The target is a cyclic nucleotide-binding domain-containing protein from Bacteroidota.

Target sequence: MSAFDVFSSLSLFRQVTHEDLLSLIPRITLDFCTYAPGERIMDEESEPLGLVYLLEGRVLGRHGDSRLYFGPGDLLTFAGLYGRDKRAYIGLEAIEKTRVLVVDAKSLLFLMQQHSAIMATYLGWLSDAADPVRCLHTLSERQHHVDDRP

Starting minibinder sequence: DLLDVLGELMQFAEDRAANYRMVIEPDPERGVLRVRLSLYDEERGRYVIYDYFLVVDPDGEVLSMERRVN

All structures and binding outcomes described here are a model's predictions, not measurements.

## Variant 1: M10→W

With M10→W in its first helix, the binder is more likely to bind, by the model. Methionine lies against the target's A3, F7 and F32; tryptophan keeps A3 and F32 but trades F7 for R99.

The binder also settles into a different position. Its D1 meets the target's L22 and its L2 reaches the target's I25 and P26, while binder residues 18 to 20 lose hydrogen bonds to the target's F32 and T34. The benefit may come from this rearrangement more than from the ring itself. The mutation is kept.

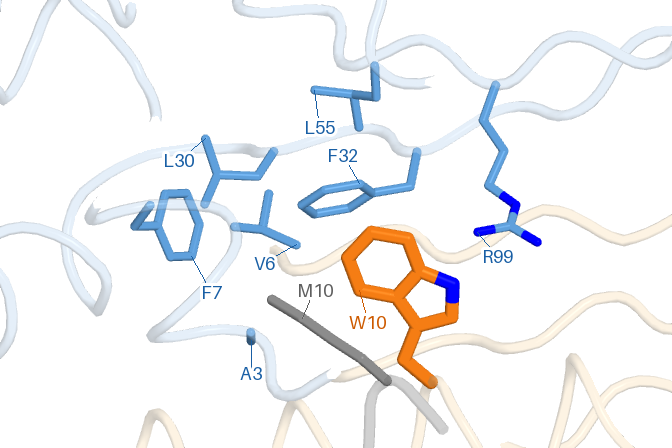
M10→W beside the target's A3, F7, F32 and R99, with the old side chain gray, the new one orange and target residues blue. These views use one predicted model apiece and draw its polar contacts as dashes; the discussion ignores those that don't recur across predictions.

## Variant 2: D1→Y and V23→A

Combining D1→Y with V23→A leaves the binder far less likely to bind, the model predicts. At the N-terminus, tyrosine preserves aspartate's contact with the target's L22 but not its hydrogen bond to H18. Binder position 23, in the first strand, only grazes the target before and after. The missing hydrogen bond is one suspect, though alanine also suits a strand less well than valine. Neither mutation is kept.

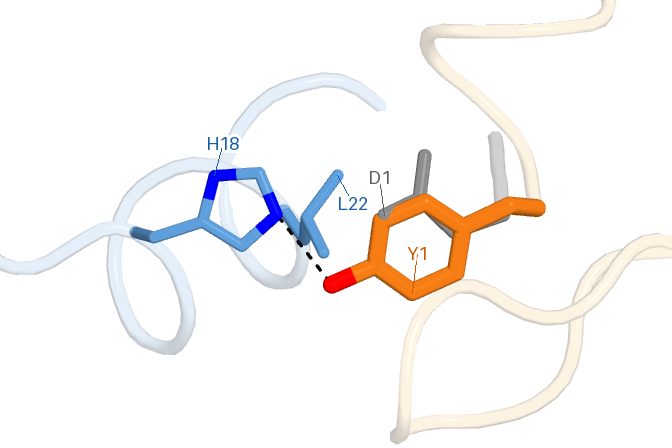
D1→Y near the target's H18 and L22.

## Variant 3: A18→D and I24→L

The model rates a binder carrying A18→D and I24→L as more likely to bind. In the loop before the first strand, alanine hardly reaches the target, whereas aspartate forms a salt bridge and a backbone hydrogen bond with the target's K97. Within the strand, leucine does what isoleucine did, pairing with the backbone of the target's L30 and resting against L30 and F32.

The new charge pair is the more obvious explanation, but the two mutations are not tested apart. Both are carried forward.

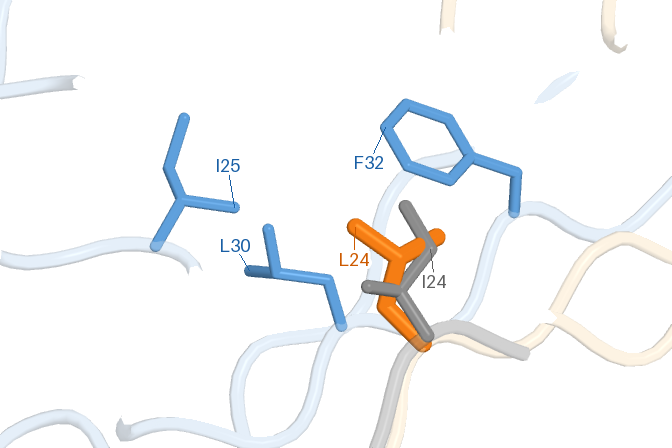
I24→L among the target's I25, L30 and F32.

## Variant 4: D1→H and D18→L

D1→H together with D18→L makes the binder less likely to bind in the prediction. Histidine loses aspartate's hold on the target's H18 and L22. Leucine retains the backbone hydrogen bond to the target's K97, but an uncharged side chain cannot form the salt bridge. Either loss could account for the decline, and both aspartates stay.

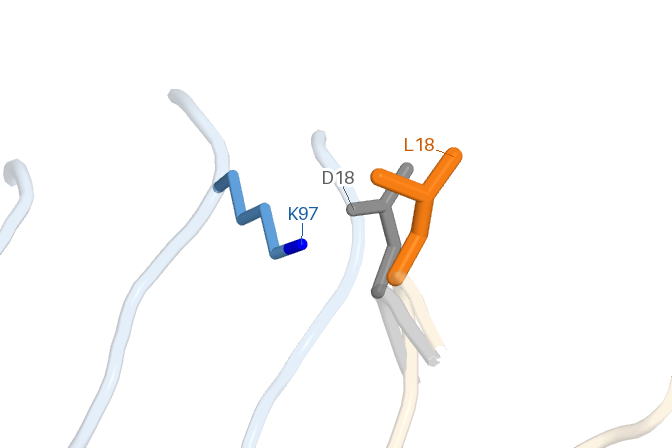
D18→L next to the target's K97.

## Variant 5: L2→R

After L2→R, the predicted chance of binding falls sharply. Leucine, at the start of the first helix, covers the target's nonpolar I25 and P26. Arginine turns instead to the target's L22 and forms a salt bridge with E19. Alongside it, binder D1 loses the target's H18 and L22, and binder L3 loses F7. An exposed salt bridge apparently cannot repay this disruption, so leucine remains.

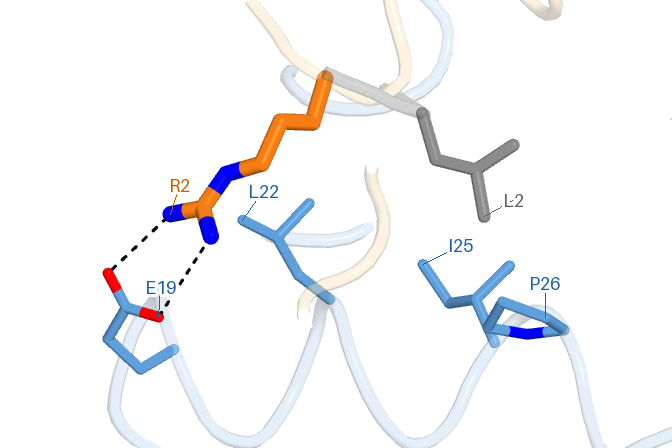
L2→R with the target's E19, L22, I25 and P26.

## Variant 6: W10→T

W10→T leaves the binder about as likely to bind, by the model. In the best design so far, tryptophan rests against the target's V6 and F32; the much smaller threonine touches only S2. Meanwhile, binder L6 and M22 both reach the target's F4, which may compensate. A large ring thus seems dispensable here, but with nothing gained, the mutation is not adopted.

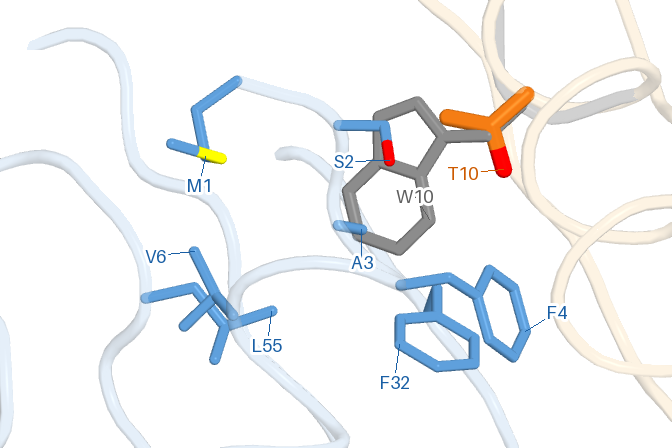
W10→T near the target's S2, V6 and F32.

## Variant 7: D1→G and L2→W

The variant with D1→G and L2→W is predicted to be much less likely to bind. Glycine has no side chain to engage the target's H18 and L22. Tryptophan keeps leucine's contacts with the target's I25 and P26, and both touches L22 and hydrogen-bonds to its backbone. However, binder L3 loses the target's I25, and binder V56 loses the target's P26. The bulky ring may displace its neighbours, or losing aspartate may be the main cost. Both mutations are dropped.

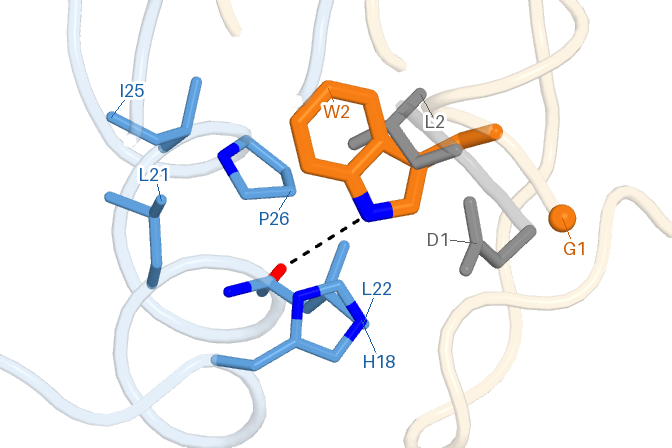
L2→W and D1→G beside the target's H18, L22, I25 and P26.

## Variant 8: L3→E

By the model, L3→E makes the binder less likely to bind. This helix leucine nestles among the target's A3, F4, F7, L22 and I25. Of these, glutamate keeps only F4, and although it hydrogen-bonds to the target's H18, it also brings its negative charge near D5. Binder D1 loses its contacts too. A carboxylate probably fits poorly in so greasy a patch, and leucine is retained.

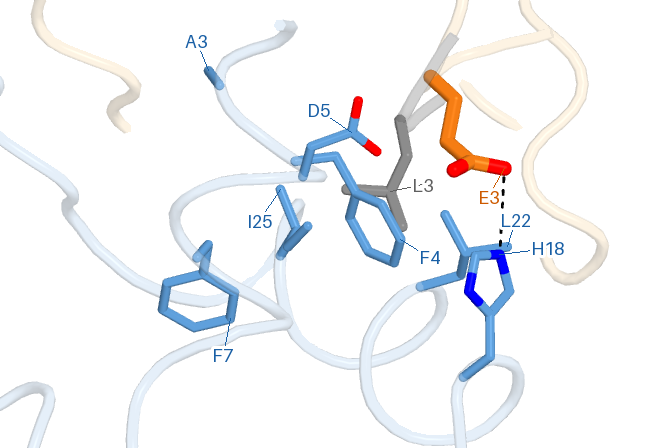
L3→E among the target's A3, F4, D5, F7, H18, L22 and I25.

## Variant 9: R16→A

The predicted likelihood of binding hardly moves with R16→A. Neither arginine nor alanine makes lasting contact with the target from this spot late in the first helix, which plausibly explains the indifference. The best design so far is unchanged.

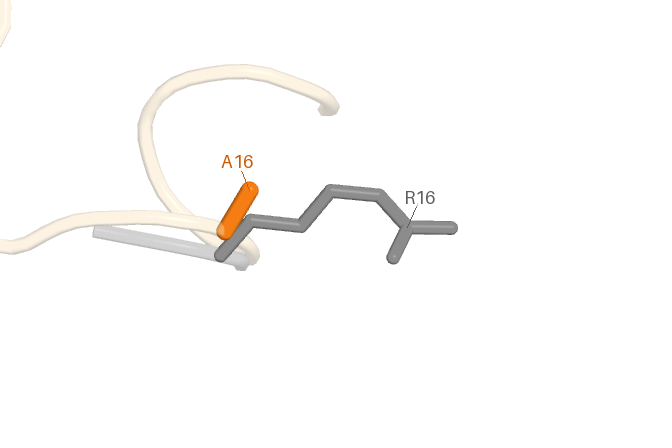
R16→A, with no target residue near enough to be shown.

## Variant 10: W10→M and Y20→F

Pairing W10→M with Y20→F gives a binder that the model finds less likely to bind. Methionine contacts the target's A3, F4, F7 and F32. In the first strand, phenylalanine lacks tyrosine's hydroxyl and gives up the links to the target's R99 and T34, pairing with and leaning against F32 instead.

The whole binder moves, and its L2 leaves the target's I25 and P26 for L22. This partly undoes the arrangement reached in variant 1, which may explain the setback. Neither mutation is kept.

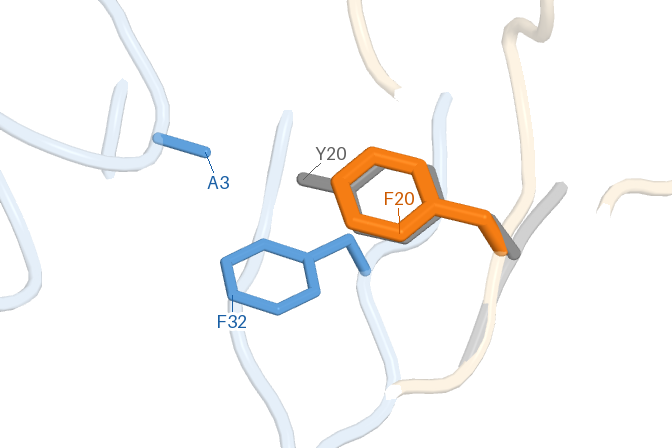
Y20→F near the target's A3 and F32, with the old binder overlaid on the new pose.

## Variant 11: G60→V

With G60→V, the binder is modelled as less likely to bind. This loop glycine only brushes the target's L22, while valine makes firmer contact, so the contacts do not explain the result. Glycine can adopt backbone angles that are difficult for valine, and the loop may need them. It stays in place.

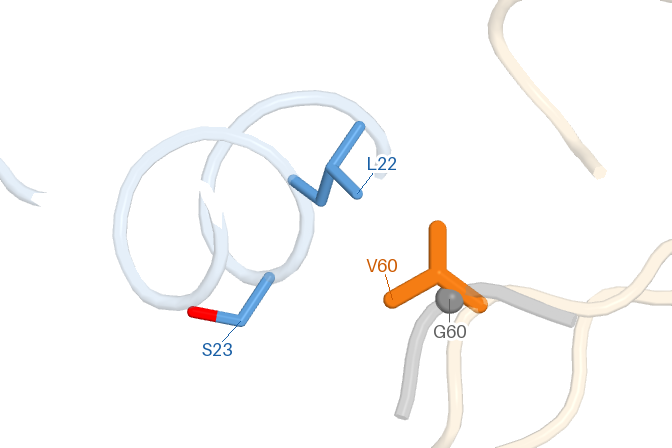
G60→V beside the target's L22 and S23.

## Variant 12: D18→Y and P26→Q

D18→Y and P26→Q together lower the predicted likelihood of binding. Tyrosine lies against the target's K97 but loses aspartate's salt bridge and backbone hydrogen bond. At the end of the binder's first strand, proline fits against the target's P26, R27 and I28, which glutamine scarcely reaches. Binder V56 also loses the target's P26. Both the charge pair and the compact nonpolar contact may matter, and the variant is set aside.

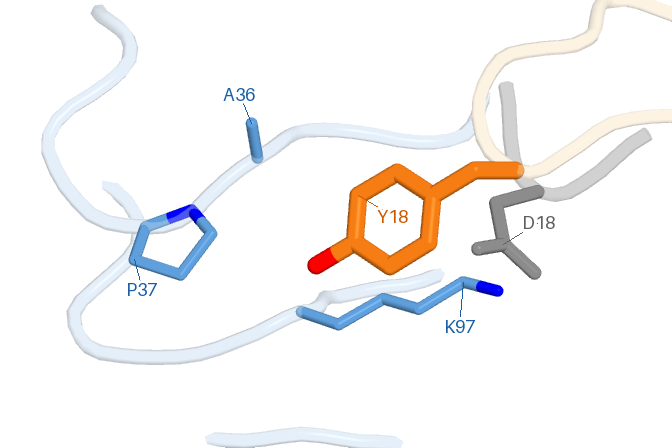
D18→Y near the target's A36, P37 and K97.

## Variant 13: M22→Q and L24→K

A binder with M22→Q and L24→K is less likely to bind, according to the model. Both strand positions keep their backbone pairing, with the target's F32 and L30 respectively, but both side chains lose contact with the F32 ring. Lysine adds hydrogen bonds to the backbone of the target's I25 and I28, while binder P26 and V56 lose the target's P26. This face of the strand seems to prefer nonpolar side chains, so methionine and leucine remain.

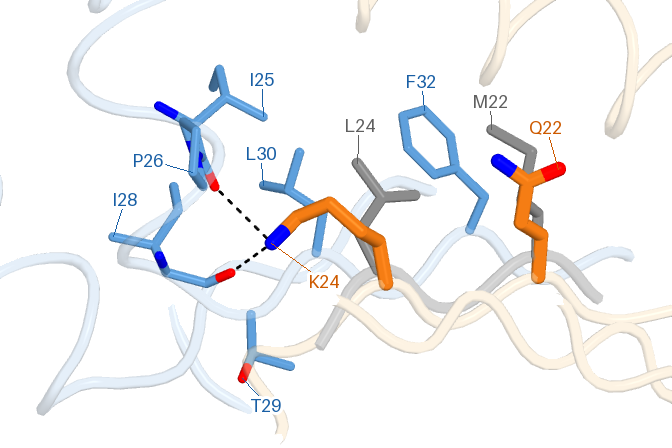
L24→K and M22→Q along the target's I25, I28, L30 and F32.

## Variant 14: D59→E

D59→E makes no appreciable difference to how likely the binder is to bind in the model. Both acidic residues merely skim the target's L22 from a binder loop. The charge is conserved and the extra length finds no partner, so little change is to be expected. Aspartate stays.

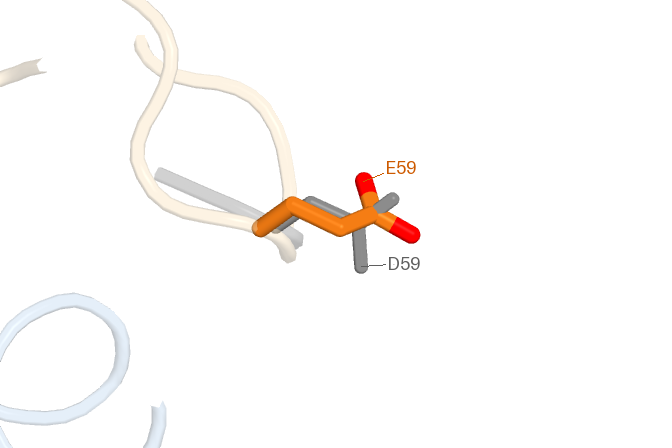
D59→E, with no target residue within drawing range.

## Variant 15: E14→P and N19→F

The prediction for E14→P with N19→F is a binder less likely to bind. Proline removes glutamate's salt bridge to the target's R99 and, lacking a backbone NH, may distort the first helix. At the start of the first strand, phenylalanine spreads over the target's T34, Y35 and A36, where asparagine only grazed T34. Farther away, binder P26 and V56 lose the target's P26. The added surface appears not to offset these losses, and both mutations are discarded.

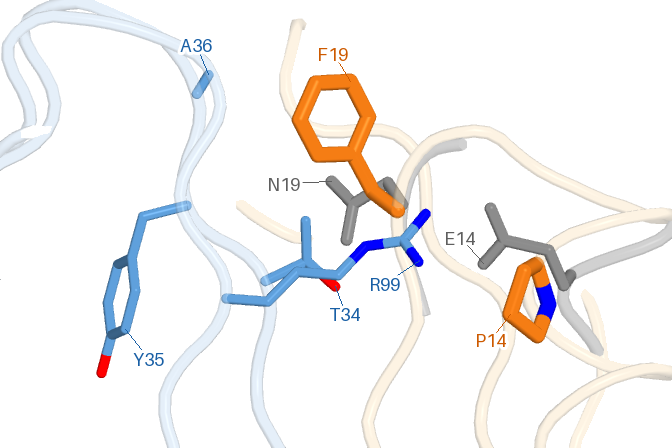
N19→F and E14→P with the target's T34, Y35, A36 and R99.

## Variant 16: L3→M and W10→L

With L3→M and W10→L, the binder is roughly as likely to bind as before, the model suggests. Methionine fills much the same patch as leucine, touching the target's A3, F4, F7, H18, L21 and L22, and forms a backbone hydrogen bond with A3. Leucine at binder position 10 gives up the target's V6 and F32 and hardly reaches M1. Either both changes are tolerated or they cancel out. Neither is carried forward.

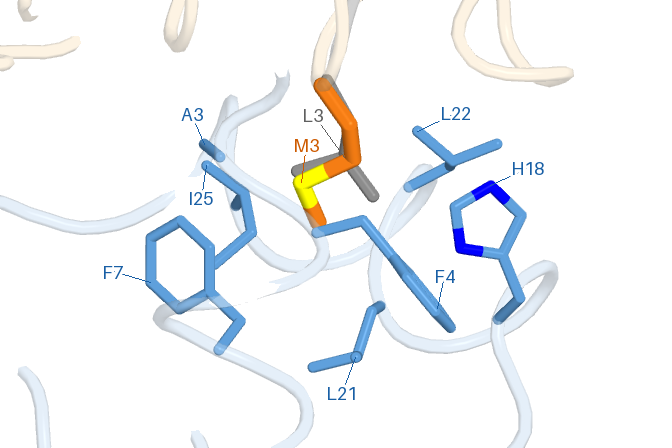
L3→M among the target's A3, F4, F7, H18, L21, L22 and I25.

## Variant 17: W10→M and Y20→K

Together, W10→M and Y20→K make the binder more likely to bind, by the model. Methionine touches the target's A3 and F32 in place of V6 and F32. Lysine loses tyrosine's hydrogen bond to the target's R99 and puts a positive charge near it, but pairs backbone to backbone with T34. Binder L3 gains a backbone hydrogen bond to the target's A3 and contact with H18, while losing I25.

Variant 10 differs only in having phenylalanine at position 20, so lysine is the better partner for M10, perhaps because it preserves the binder's placement. The T34 pairing alone cannot explain the gain, since several poorer variants have it too. Both mutations are kept.

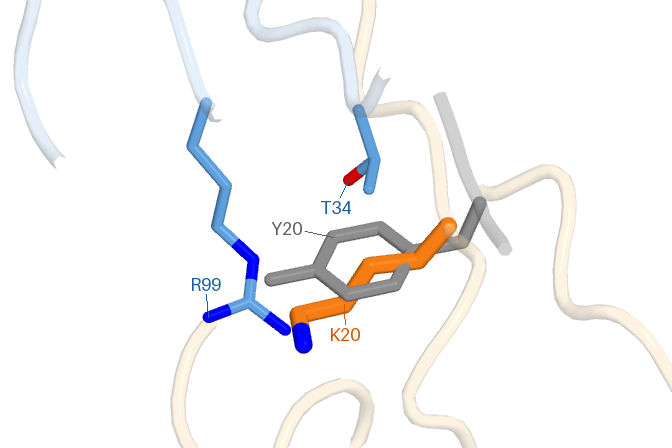
Y20→K beside the target's T34 and R99.

## Variant 18: V23→I

The model sees V23→I as neither more nor less likely to bind. Valine and isoleucine both lie against the target's D31, and both are β-branched residues well suited to a strand. The extra carbon seems to add nothing, so valine stays.

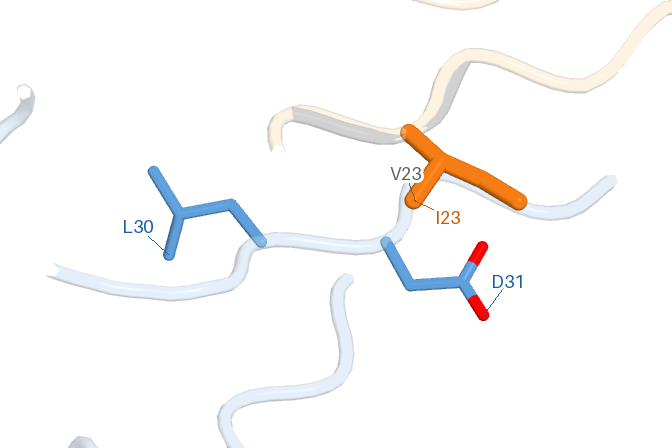
V23→I next to the target's L30 and D31.

## Variant 19: L3→E and L33→W

Introducing L3→E and L33→W makes the binder far less likely to bind in the prediction. Glutamate again surrenders most of leucine's nonpolar contacts, hydrogen-bonding to the target's H18 and sitting near the negative D5. In the second strand, tryptophan touches the target's P26 just as leucine did. Binder L2 loses the target's I25, and binder D18 loses its salt bridge to K97.

L3→E was unfavorable alone in variant 8 and probably contributes here. Tryptophan may deepen the loss, though the parent design also differs. Neither mutation is adopted.

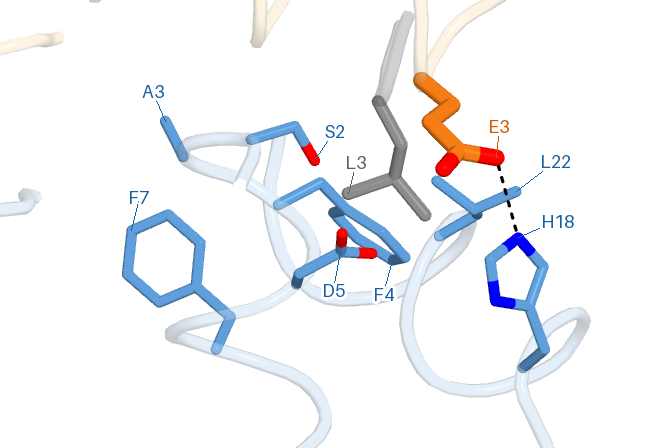
L3→E near the target's F4, D5, F7, H18 and L22.

## The final design

The best design overall is variant 17: DLLDVLGELMQFAEDRADNKRMVLEPDPERGVLRVRLSLYDEERGRYVIYDYFLVVDPDGEVLSMERRVN

The model finds it far more likely to bind than the starting design and is confident in its interface. It carries A18→D, Y20→K and I24→L, with position 10 back to methionine.

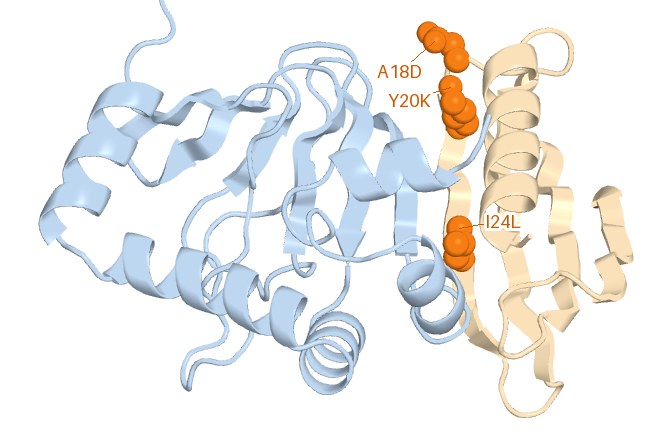
The final complex, with the target pale blue, the binder pale orange and side chains that differ from the start as orange spheres.

## What this target wants

The predictions favor a binder strand that pairs through positions 20, 22 and 24 with the target's T34, F32 and L30, with nonpolar side chains at 22 and 24. Alongside methionine at 10, lysine does better than phenylalanine at 20. Position 10 itself tolerates varied sizes.

They also favor nonpolar anchors at the start of the binder's helix: leucine at 2 against the target's I25 and P26, and leucine or possibly methionine at 3 against F4, F7 and L22. Binder P26, L33 and V56 gather around the target's P26. At the edges, binder D1 meets the target's H18, D18 meets K97 and R21 meets D31. Every variant replacing either aspartate fares worse, though always with a second mutation present.

The clearest things to avoid are arginine at binder position 2, glutamate at 3 and valine in place of G60. Proline in the helix and polar replacements at 22, 24 and 26 are also suspect. Extra contacts, in these predictions, seldom help when they come at the expense of existing anchors.